# Mutating a minibinder against a CheX-like protein

The target is a chemotaxis phosphatase CheX-like domain-containing protein from Eubacteriales.

Target sequence: MEMDMVSKAFEQAFVSVSQKLLGLQLQRRKQDNGIFLQQPVRQIMICTSGYLRMEIICDMPESMVLQIVSKMYGGGLPPDEQIPLYIKEYINIVCGHGVSSLNNTLKKVSRLSVPFYQSEIRHEDVMKEQMDVIFDTEIGTMQVELHYSGVE

Starting minibinder: MDISDDDDKELEEFLIMVKDGTLTVNDGDVIRELLEIIEEIEEEEDDDDEEEEEIEFVKRMLKLRLKVA

Structure prediction before any mutation:
Amino acid sequence: MEMDMVSKAFEQAFVSVSQKLLGLQLQRRKQDNGIFLQQPVRQIMICTSGYLRMEIICDMPESMVLQIVSKMYGGGLPPDEQIPLYIKEYINIVCGHGVSSLNNTLKKVSRLSVPFYQSEIRHEDVMKEQMDVIFDTEIGTMQVELHYSGVE
Amino acid sequence: MDISDDDDKELEEFLIMVKDGTLTVNDGDVIRELLEIIEEIEEEEDDDDEEEEEIEFVKRMLKLRLKVA
Repeated sequence: MEMDMVSKAFEQAFVSVSQKLLGLQLQRRKQDNGIFLQQPVRQIMICTSGYLRMEIICDMPESMVLQIVSKMYGGGLPPDEQIPLYIKEYINIVCGHGVSSLNNTLKKVSRLSVPFYQSEIRHEDVMKEQMDVIFDTEIGTMQVELHYSGVE
Repeated sequence: MDISDDDDKELEEFLIMVKDGTLTVNDGDVIRELLEIIEEIEEEEDDDDEEEEEIEFVKRMLKLRLKVA
């Protein structure tokens, strides 16, 4: 189905980009056994527009955010006010590759919004199908929620 | 077409695009060209600490995109 194609594109983008950018190995969890993420959990949202209308929400423990940001920064941590900017950029790069892959496969154009972090996140009328992709990694477990609202 | 005034405005617009997440460049050759432009502007820099921090942030963002390009 179309949603299986969509989840596969984003799975592959997360796996590929995380390996190339961070040296981080993401393995998609096969069984949906009820997920528990280490607290506190941080959220980053990015939306698609154009052909596909989606909200993509990445849920990850704060400890994973800091480790991802540290890898992007080259070791240590940037100033606290820059941490959201780094994790937004990670999501931007991943989802940019995912959308690019879907545009090529579907021969339709979808575009990304800017990413939103934590309190910046707003949900418009999202009463729709949700598909979760869970990744286990050497630095923790994270969840990607794919909220589908339609196509053009 | 001068290198000083036009370069400053282009750099400032570019920094905004990176910070807003609106930069859509993923082509490695284009990213390398942008990094070269930033390096040239940096050689002419004044010692504005805030500008240097912004430039460093942008360079890091471009280098990250290059790793994946």

Every structure and binding effect here, however plausible, is computed rather than measured.

## The binder's loop and third helix

What does Gly21His do to a binder loop position whose backbone hydrogen-bonds to the target's Asn92? Predicted affinity stays about level. The histidine keeps that bond, packs against the target's Leu85, Lys88, Glu89 and Pro115, and hydrogen-bonds to Glu89 and the Leu85 backbone. These additions bring no evident gain, so the starting design stays.

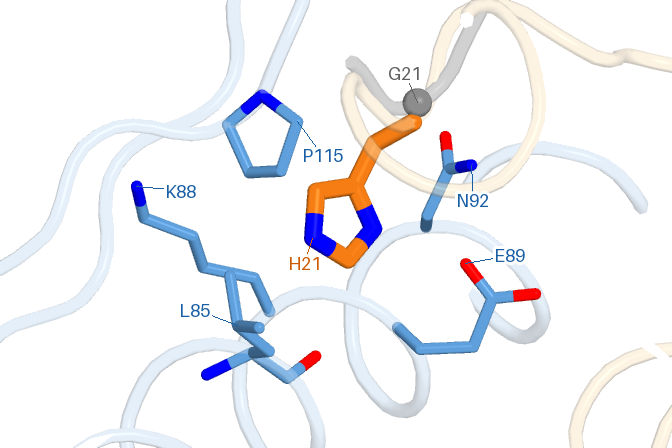
Gly21His beside Leu85, Glu89 and Asn92, with the old side chain gray, the new one orange and target residues blue. These views use one predicted model apiece and draw its polar contacts as dashes; the text follows the consensus of the predictions, so the two can differ.

How about Asp20Asn, Phe57Ile and Arg60Trp together? Asp20 grazes the target's Val114, Phe57 rests on its Leu85 and Tyr86, and Arg60 on Tyr73 and Tyr86. Computed binding is essentially unchanged. Trp60 also reaches Met72, but Ile57 only brushes Leu85 and the binder's Gly21 loses its hydrogen bond, so gains and losses may cancel.

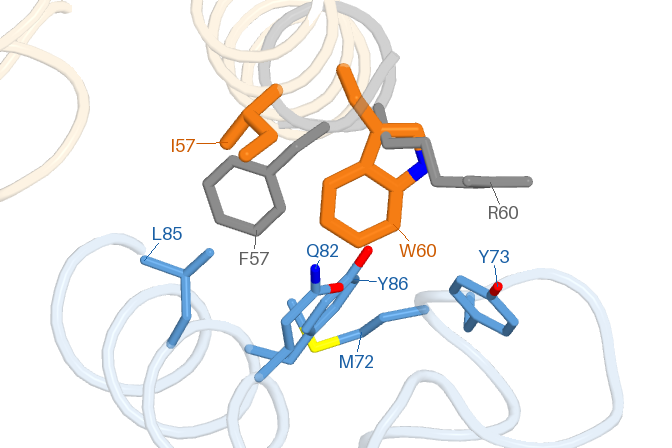
Arg60Trp and Phe57Ile with the target's Met72, Tyr73, Leu85 and Tyr86.

What if Gly21His comes with Asp20Leu and Val68Phe? Beyond the Asn92 and Val114 contacts, this alters a valine nestled among the target's Val17, Leu21, Ile93 and His97. Predicted affinity falls, and no reliable pose emerges. Phenylalanine may be too large for that site, though Leu20 could also be responsible.

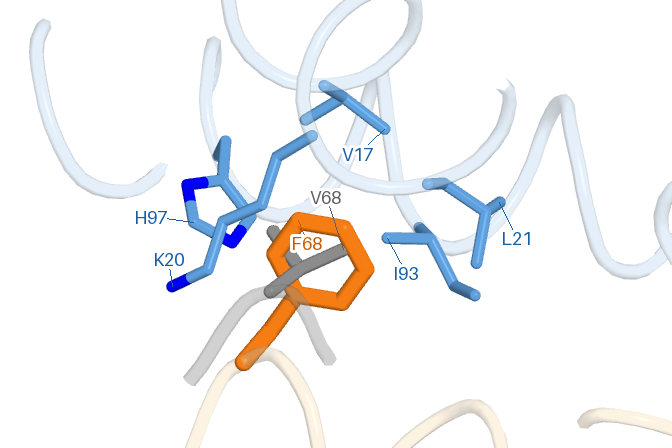
Val68Phe among the target's Val17, Leu21, Ile93 and His97.

How does the third helix take Arg60Glu and Met61Pro? Arg60 lies against the target's Tyr73 and Tyr86, and Met61 against Tyr86 and Glu89. Computed binding goes down sharply, leaving the pose uncertain. Proline tends to disrupt helices, and glutamate adds negative charge near the target's Glu89; either could contribute.

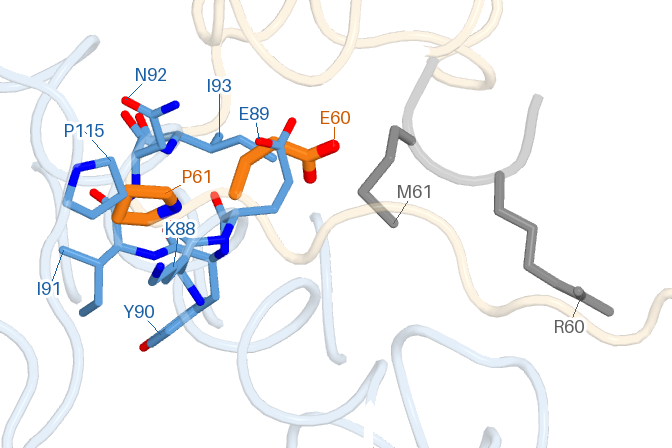
Arg60Glu and Met61Pro overlaid on the earlier design's pose, near the target's Glu89, Asn92 and Ile93.

What does Phe57Ile do alone, replacing the ring that sits on the target's Leu85 and Tyr86? Predicted affinity rises substantially, making this the best design so far. Ile57 packs on Gln82, which also gains a hydrogen bond from the binder's Glu53. The binder's Lys19 and Met61 now touch Leu85, although Met61 leaves Tyr86 and Gly21 loses its bond to Asn92.

The smaller side chain may let the helix settle differently. Its earlier companions, Asp20Asn and Arg60Trp, apparently masked the benefit.

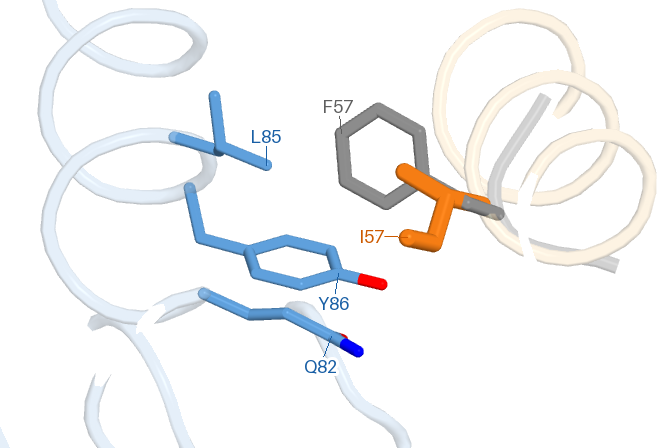
Phe57Ile with the target's Gln82, Leu85 and Tyr86.

## Around the target's Leu85 and Glu89

What happens with Lys19Leu, Leu64Val and Arg65Tyr? Lys19 touches the target's Leu85, Leu64 lies against its Leu21, Met72 and Tyr86, and Arg65 forms a salt bridge with Glu89 while resting on Ile93. The trio is computed to be strongly unfavorable, with no dependable pose. Tyrosine cannot supply the salt bridge, and valine may be too short to fill leucine's place.

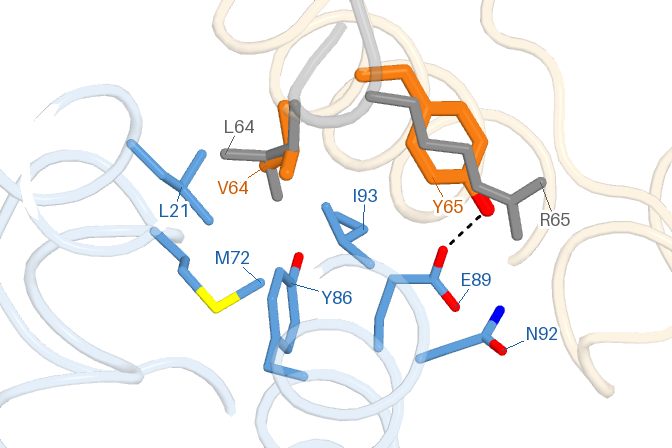
Leu64Val and Arg65Tyr with the target's Leu21, Met72, Glu89 and Ile93.

And Met61Ala, Leu64Arg and Arg65Lys? Met61 covers the target's Leu85 and Glu89, Leu64 its patch around Leu21, and Arg65 pairs with Glu89. Predicted affinity drops steeply, and the binder cannot be placed with confidence. Lysine preserves the charge, so the likelier causes are packing lost to alanine and an arginine pressed onto a greasy surface.

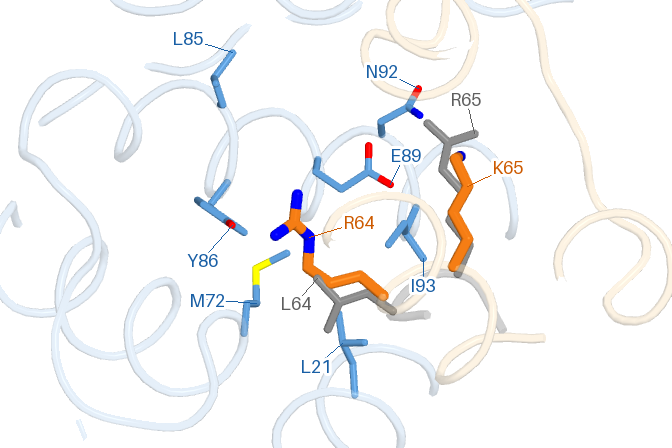
Leu64Arg and Arg65Lys superimposed on the earlier design's pose, with the target's Leu21, Met72 and Glu89.

What about Asp20Gln, at a residue that skims the target's Val114 and Pro115? It is expected to hurt. Gln20 makes the same faint contacts and the binder's Gly21 regains its bond to Asn92, but Lys19 leaves the target's Leu85 and Leu64 leaves Tyr86. That lost packing may be part of the cost.

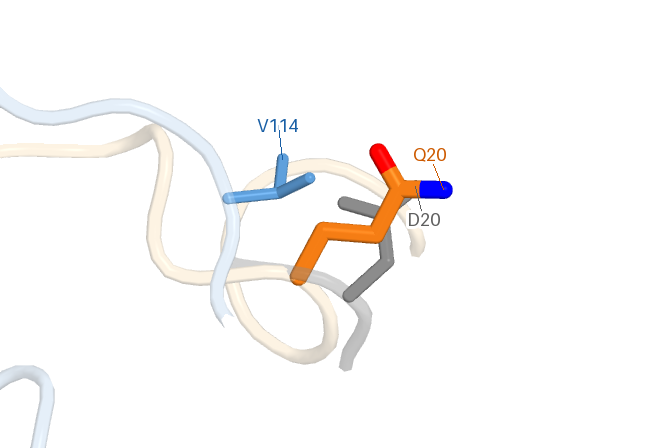
Asp20Gln next to the target's Val114.

How do Lys19Gln and Met61Phe fare, when both old residues touch the target's Leu85 and Met61 also meets Glu89? Predicted affinity increases, and both mutations join the best design so far. Phe61 spans Leu85, Tyr86 and Glu89, while Gln19 hardly reaches Leu85. The binder's Leu64 stops packing on Tyr86, and Lys67 on Leu21. An aromatic ring plausibly suits this leucine and tyrosine surface, but neither mutation is tested alone.

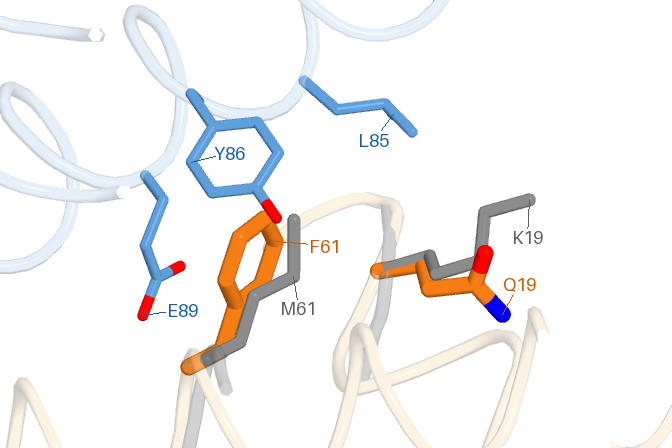
Met61Phe and Lys19Gln with the target's Leu85, Tyr86 and Glu89.

## The rim near Val114 and positions off the interface

What does Asp20Gln do in this design when paired with Glu54Phe? Asp20 lightly touches the target's Val114 and Pro115, while Glu54 has no stable target contact. Computed binding goes down. Gln20 now packs on Val114 and Phe54 finds no partner, so the contacts leave the decline unexplained.

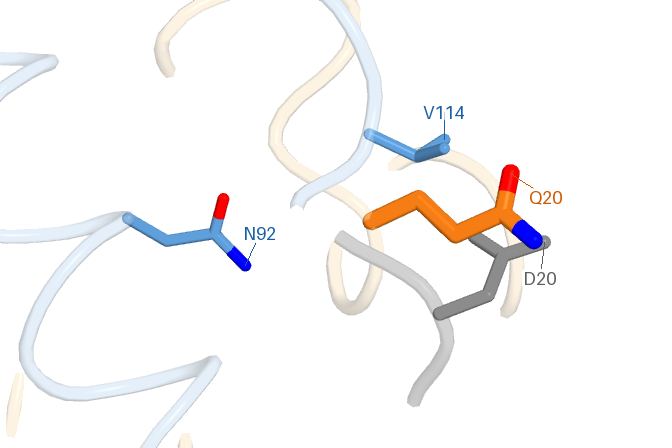
Asp20Gln with the target's Asn92 and Val114.

Do Ile16Ser and Ile55Val matter, when neither isoleucine steadily touches the target? Predicted affinity decreases. The replacements make no lasting contact either. Both are smaller and might loosen the binder's own packing, though the interface offers no evidence.

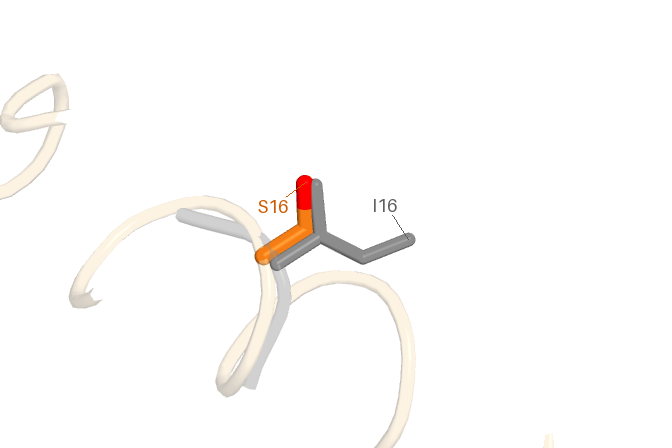
Ile16Ser, with no target residue close enough to draw.

What if Asp20Gln, beside the target's Val114 and Pro115, is the only mutation to this design? It is computed to be unfavorable, even though Gln20 packs on Val114. Aspartate may serve the binder's own structure at the end of its first helix, but the contacts do not reveal why it is preferred.

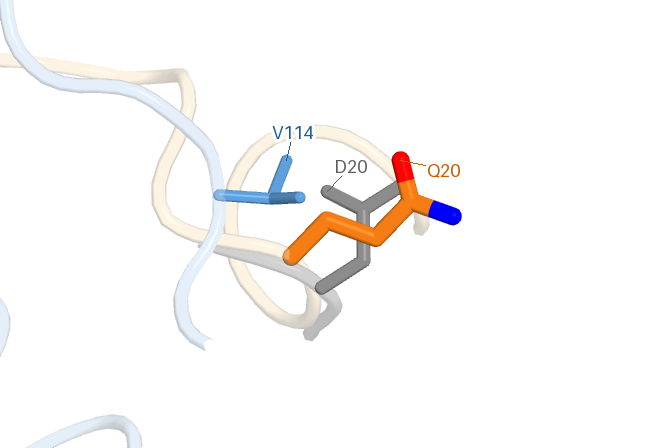
Asp20Gln and the target's Val114.

How does Asp20Gln behave alongside Ser4Thr and Ile55Val? Of the old residues, only Asp20 has even a light steady contact, with the target's Val114 and Pro115. Predicted affinity falls. Gln20 remains peripheral, and the binder's Lys67 trades a hydrogen bond to the target's Leu21 backbone for packing on that residue. Asp20Gln alone could account for the decline.

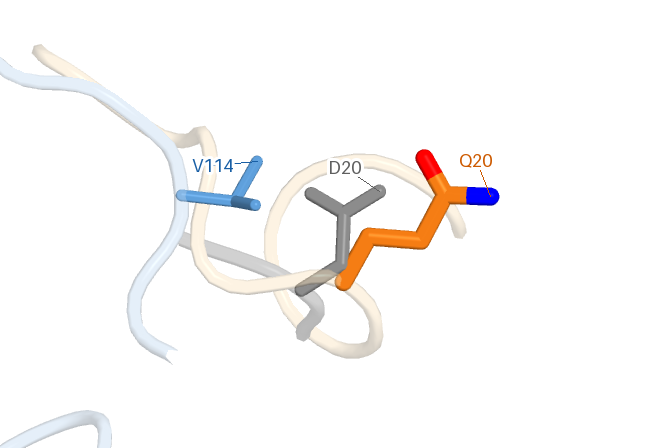
Asp20Gln shown near the target's Val114.

## Along the target helix from Glu89 to His97

What comes of Ile16Ser, Asn26Leu and Arg65Lys? Ile16 has no steady target contact, Asn26 grazes the target's Gly96, His97 and Ser100, and Arg65 engages Glu89 and Ile93. Computed binding goes up, and all three carry forward into the best design so far.

Leu26 packs on Gly96 and His97, where glycine's lack of a side chain probably leaves room for it. Lys65 keeps the salt bridge and the Ile93 contact. The backbones of the binder's Gly21 and Leu23 hydrogen-bond to Asn92, and Lys67 packs on the target's Leu21. The loop seems better seated, though no single mutation can take the credit.

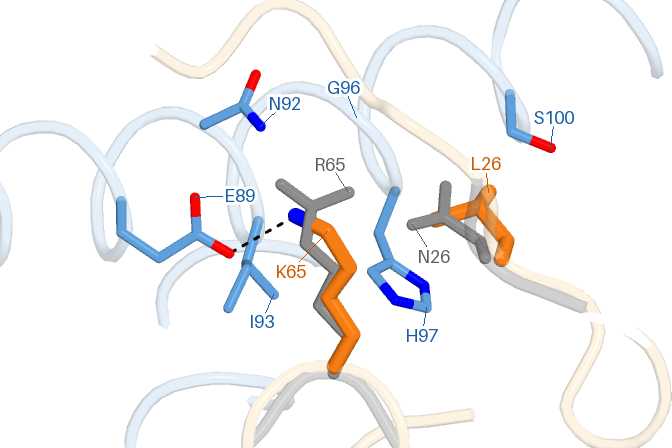
Arg65Lys and Asn26Leu with the target's Glu89, Asn92, Ile93, Gly96 and His97.

What follows from Val30Thr, Arg60Leu and Lys65Arg? Val30 has no regular target partner, Arg60 packs on the target's Tyr73 and Tyr86 and hydrogen-bonds to the latter, and Lys65 meets Glu89 and Ile93. Predicted affinity decreases markedly. Leu60 keeps the packing without the hydrogen bond, and Arg65 keeps the salt bridge. The loop loses its bonds to Asn92, and the binder's Val25 replaces Leu26 against His97, suggesting a costly shift.

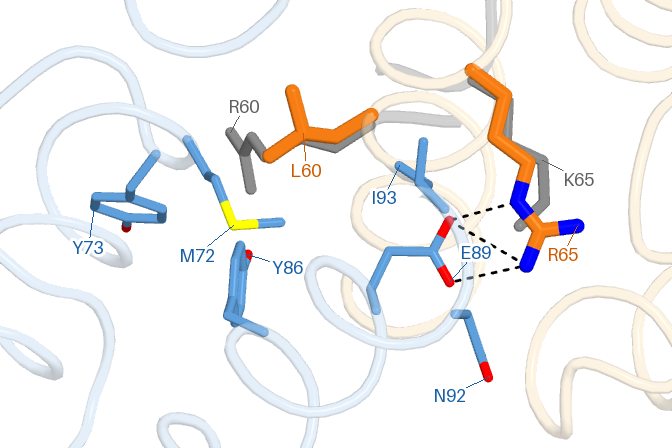
Arg60Leu and Lys65Arg with the target's Tyr73, Tyr86, Glu89 and Ile93.

Does Ser4Thr matter by itself, at a binder position without steady target contact? Computed binding holds about even, and the mutation is not kept. Threonine finds no partner either, as might be expected of a mild swap near the chain's start.

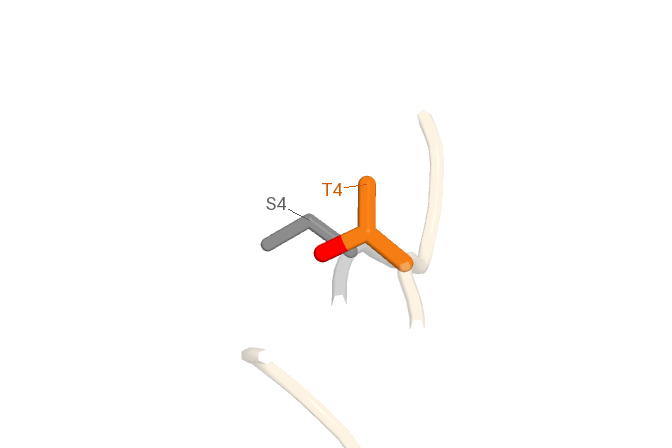
Ser4Thr, with no target residue within drawing range.

What about Asp6Glu, Gly28Glu and Lys65Arg, where only Lys65 consistently touches the target, at Glu89 and Ile93? The combination is expected to hurt considerably. The salt bridge survives, but the binder's Leu23 and Lys67 lose their hydrogen bonds to Asn92 and the Leu21 backbone, and Val25 again replaces Leu26 on His97. Both mutants that restore arginine disturb the loop similarly, hinting that it crowds this version of the loop, though neither isolates it.

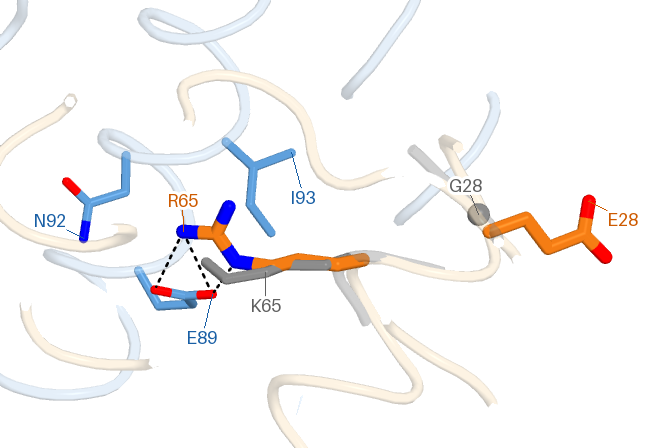
Lys65Arg and Gly28Glu with the target's Glu89, Asn92 and Ile93.

How does the binder respond to Thr24Gly, Ile57Tyr and Val68Lys? Thr24 brushes the target's Asn92, Ile57 rests on Gln82, and Val68 sits among Val17, Lys20, Leu21, Ile93 and His97. Predicted affinity falls a long way, with no trustworthy pose. Possible causes include a charge in valine's largely hydrophobic site, a bulky ring back at position 57 and a floppier loop.

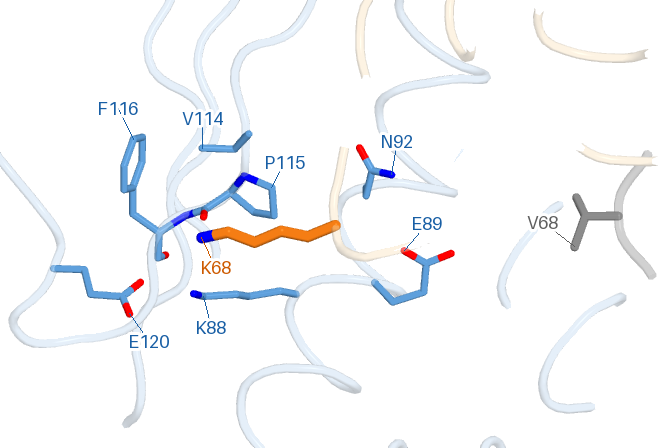
Val68Lys mapped onto the earlier design's pose, with the target's Glu89, Asn92, Val114 and Pro115.

## What this target wants

The best design overall carries Ile16Ser, Lys19Gln, Asn26Leu, Phe57Ile, Met61Phe and Arg65Lys. Its predicted affinity is far above the starting design's, and its interface is modelled with confidence.

Final sequence: MDISDDDDKELEEFLSMVQDGTLTVLDGDVIRELLEIIEEIEEEEDDDDEEEEEIEIVKRFLKLKLKVA

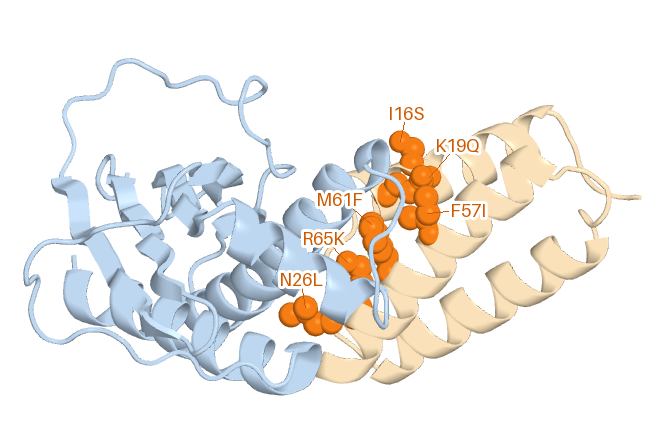
The whole final complex, with the target pale blue, the binder pale orange and side chains that differ from the start as orange spheres.

The predictions favor a third helix with hydrophobic side chains of well-matched size. The clearest case is isoleucine rather than phenylalanine at binder position 57, against the target's Gln82. Phe61 covers the target's Leu85 and Tyr86, Leu64 its Leu21 and Met72, and Val68 the site between Val17, Leu21, Ile93 and His97.

Long, positively charged binder residues complete this face: Arg60 on the target's tyrosines, Lys65 paired with Glu89, and Lys67 bonded to the Leu21 backbone. In the loop, the predictions favor Leu26 against the target's Gly96 and His97, with the Gly21 and Leu23 backbones bonded to Asn92.

They disfavor glutamine in place of the binder's Asp20. With less certainty, since these mutations come in groups, they also disfavor proline or alanine at 61, valine or arginine at 64, phenylalanine or lysine at 68, and tyrosine at 65, along with arginine there once the loop carries Leu26. Extra contacts alone, as with His21, need not raise predicted affinity.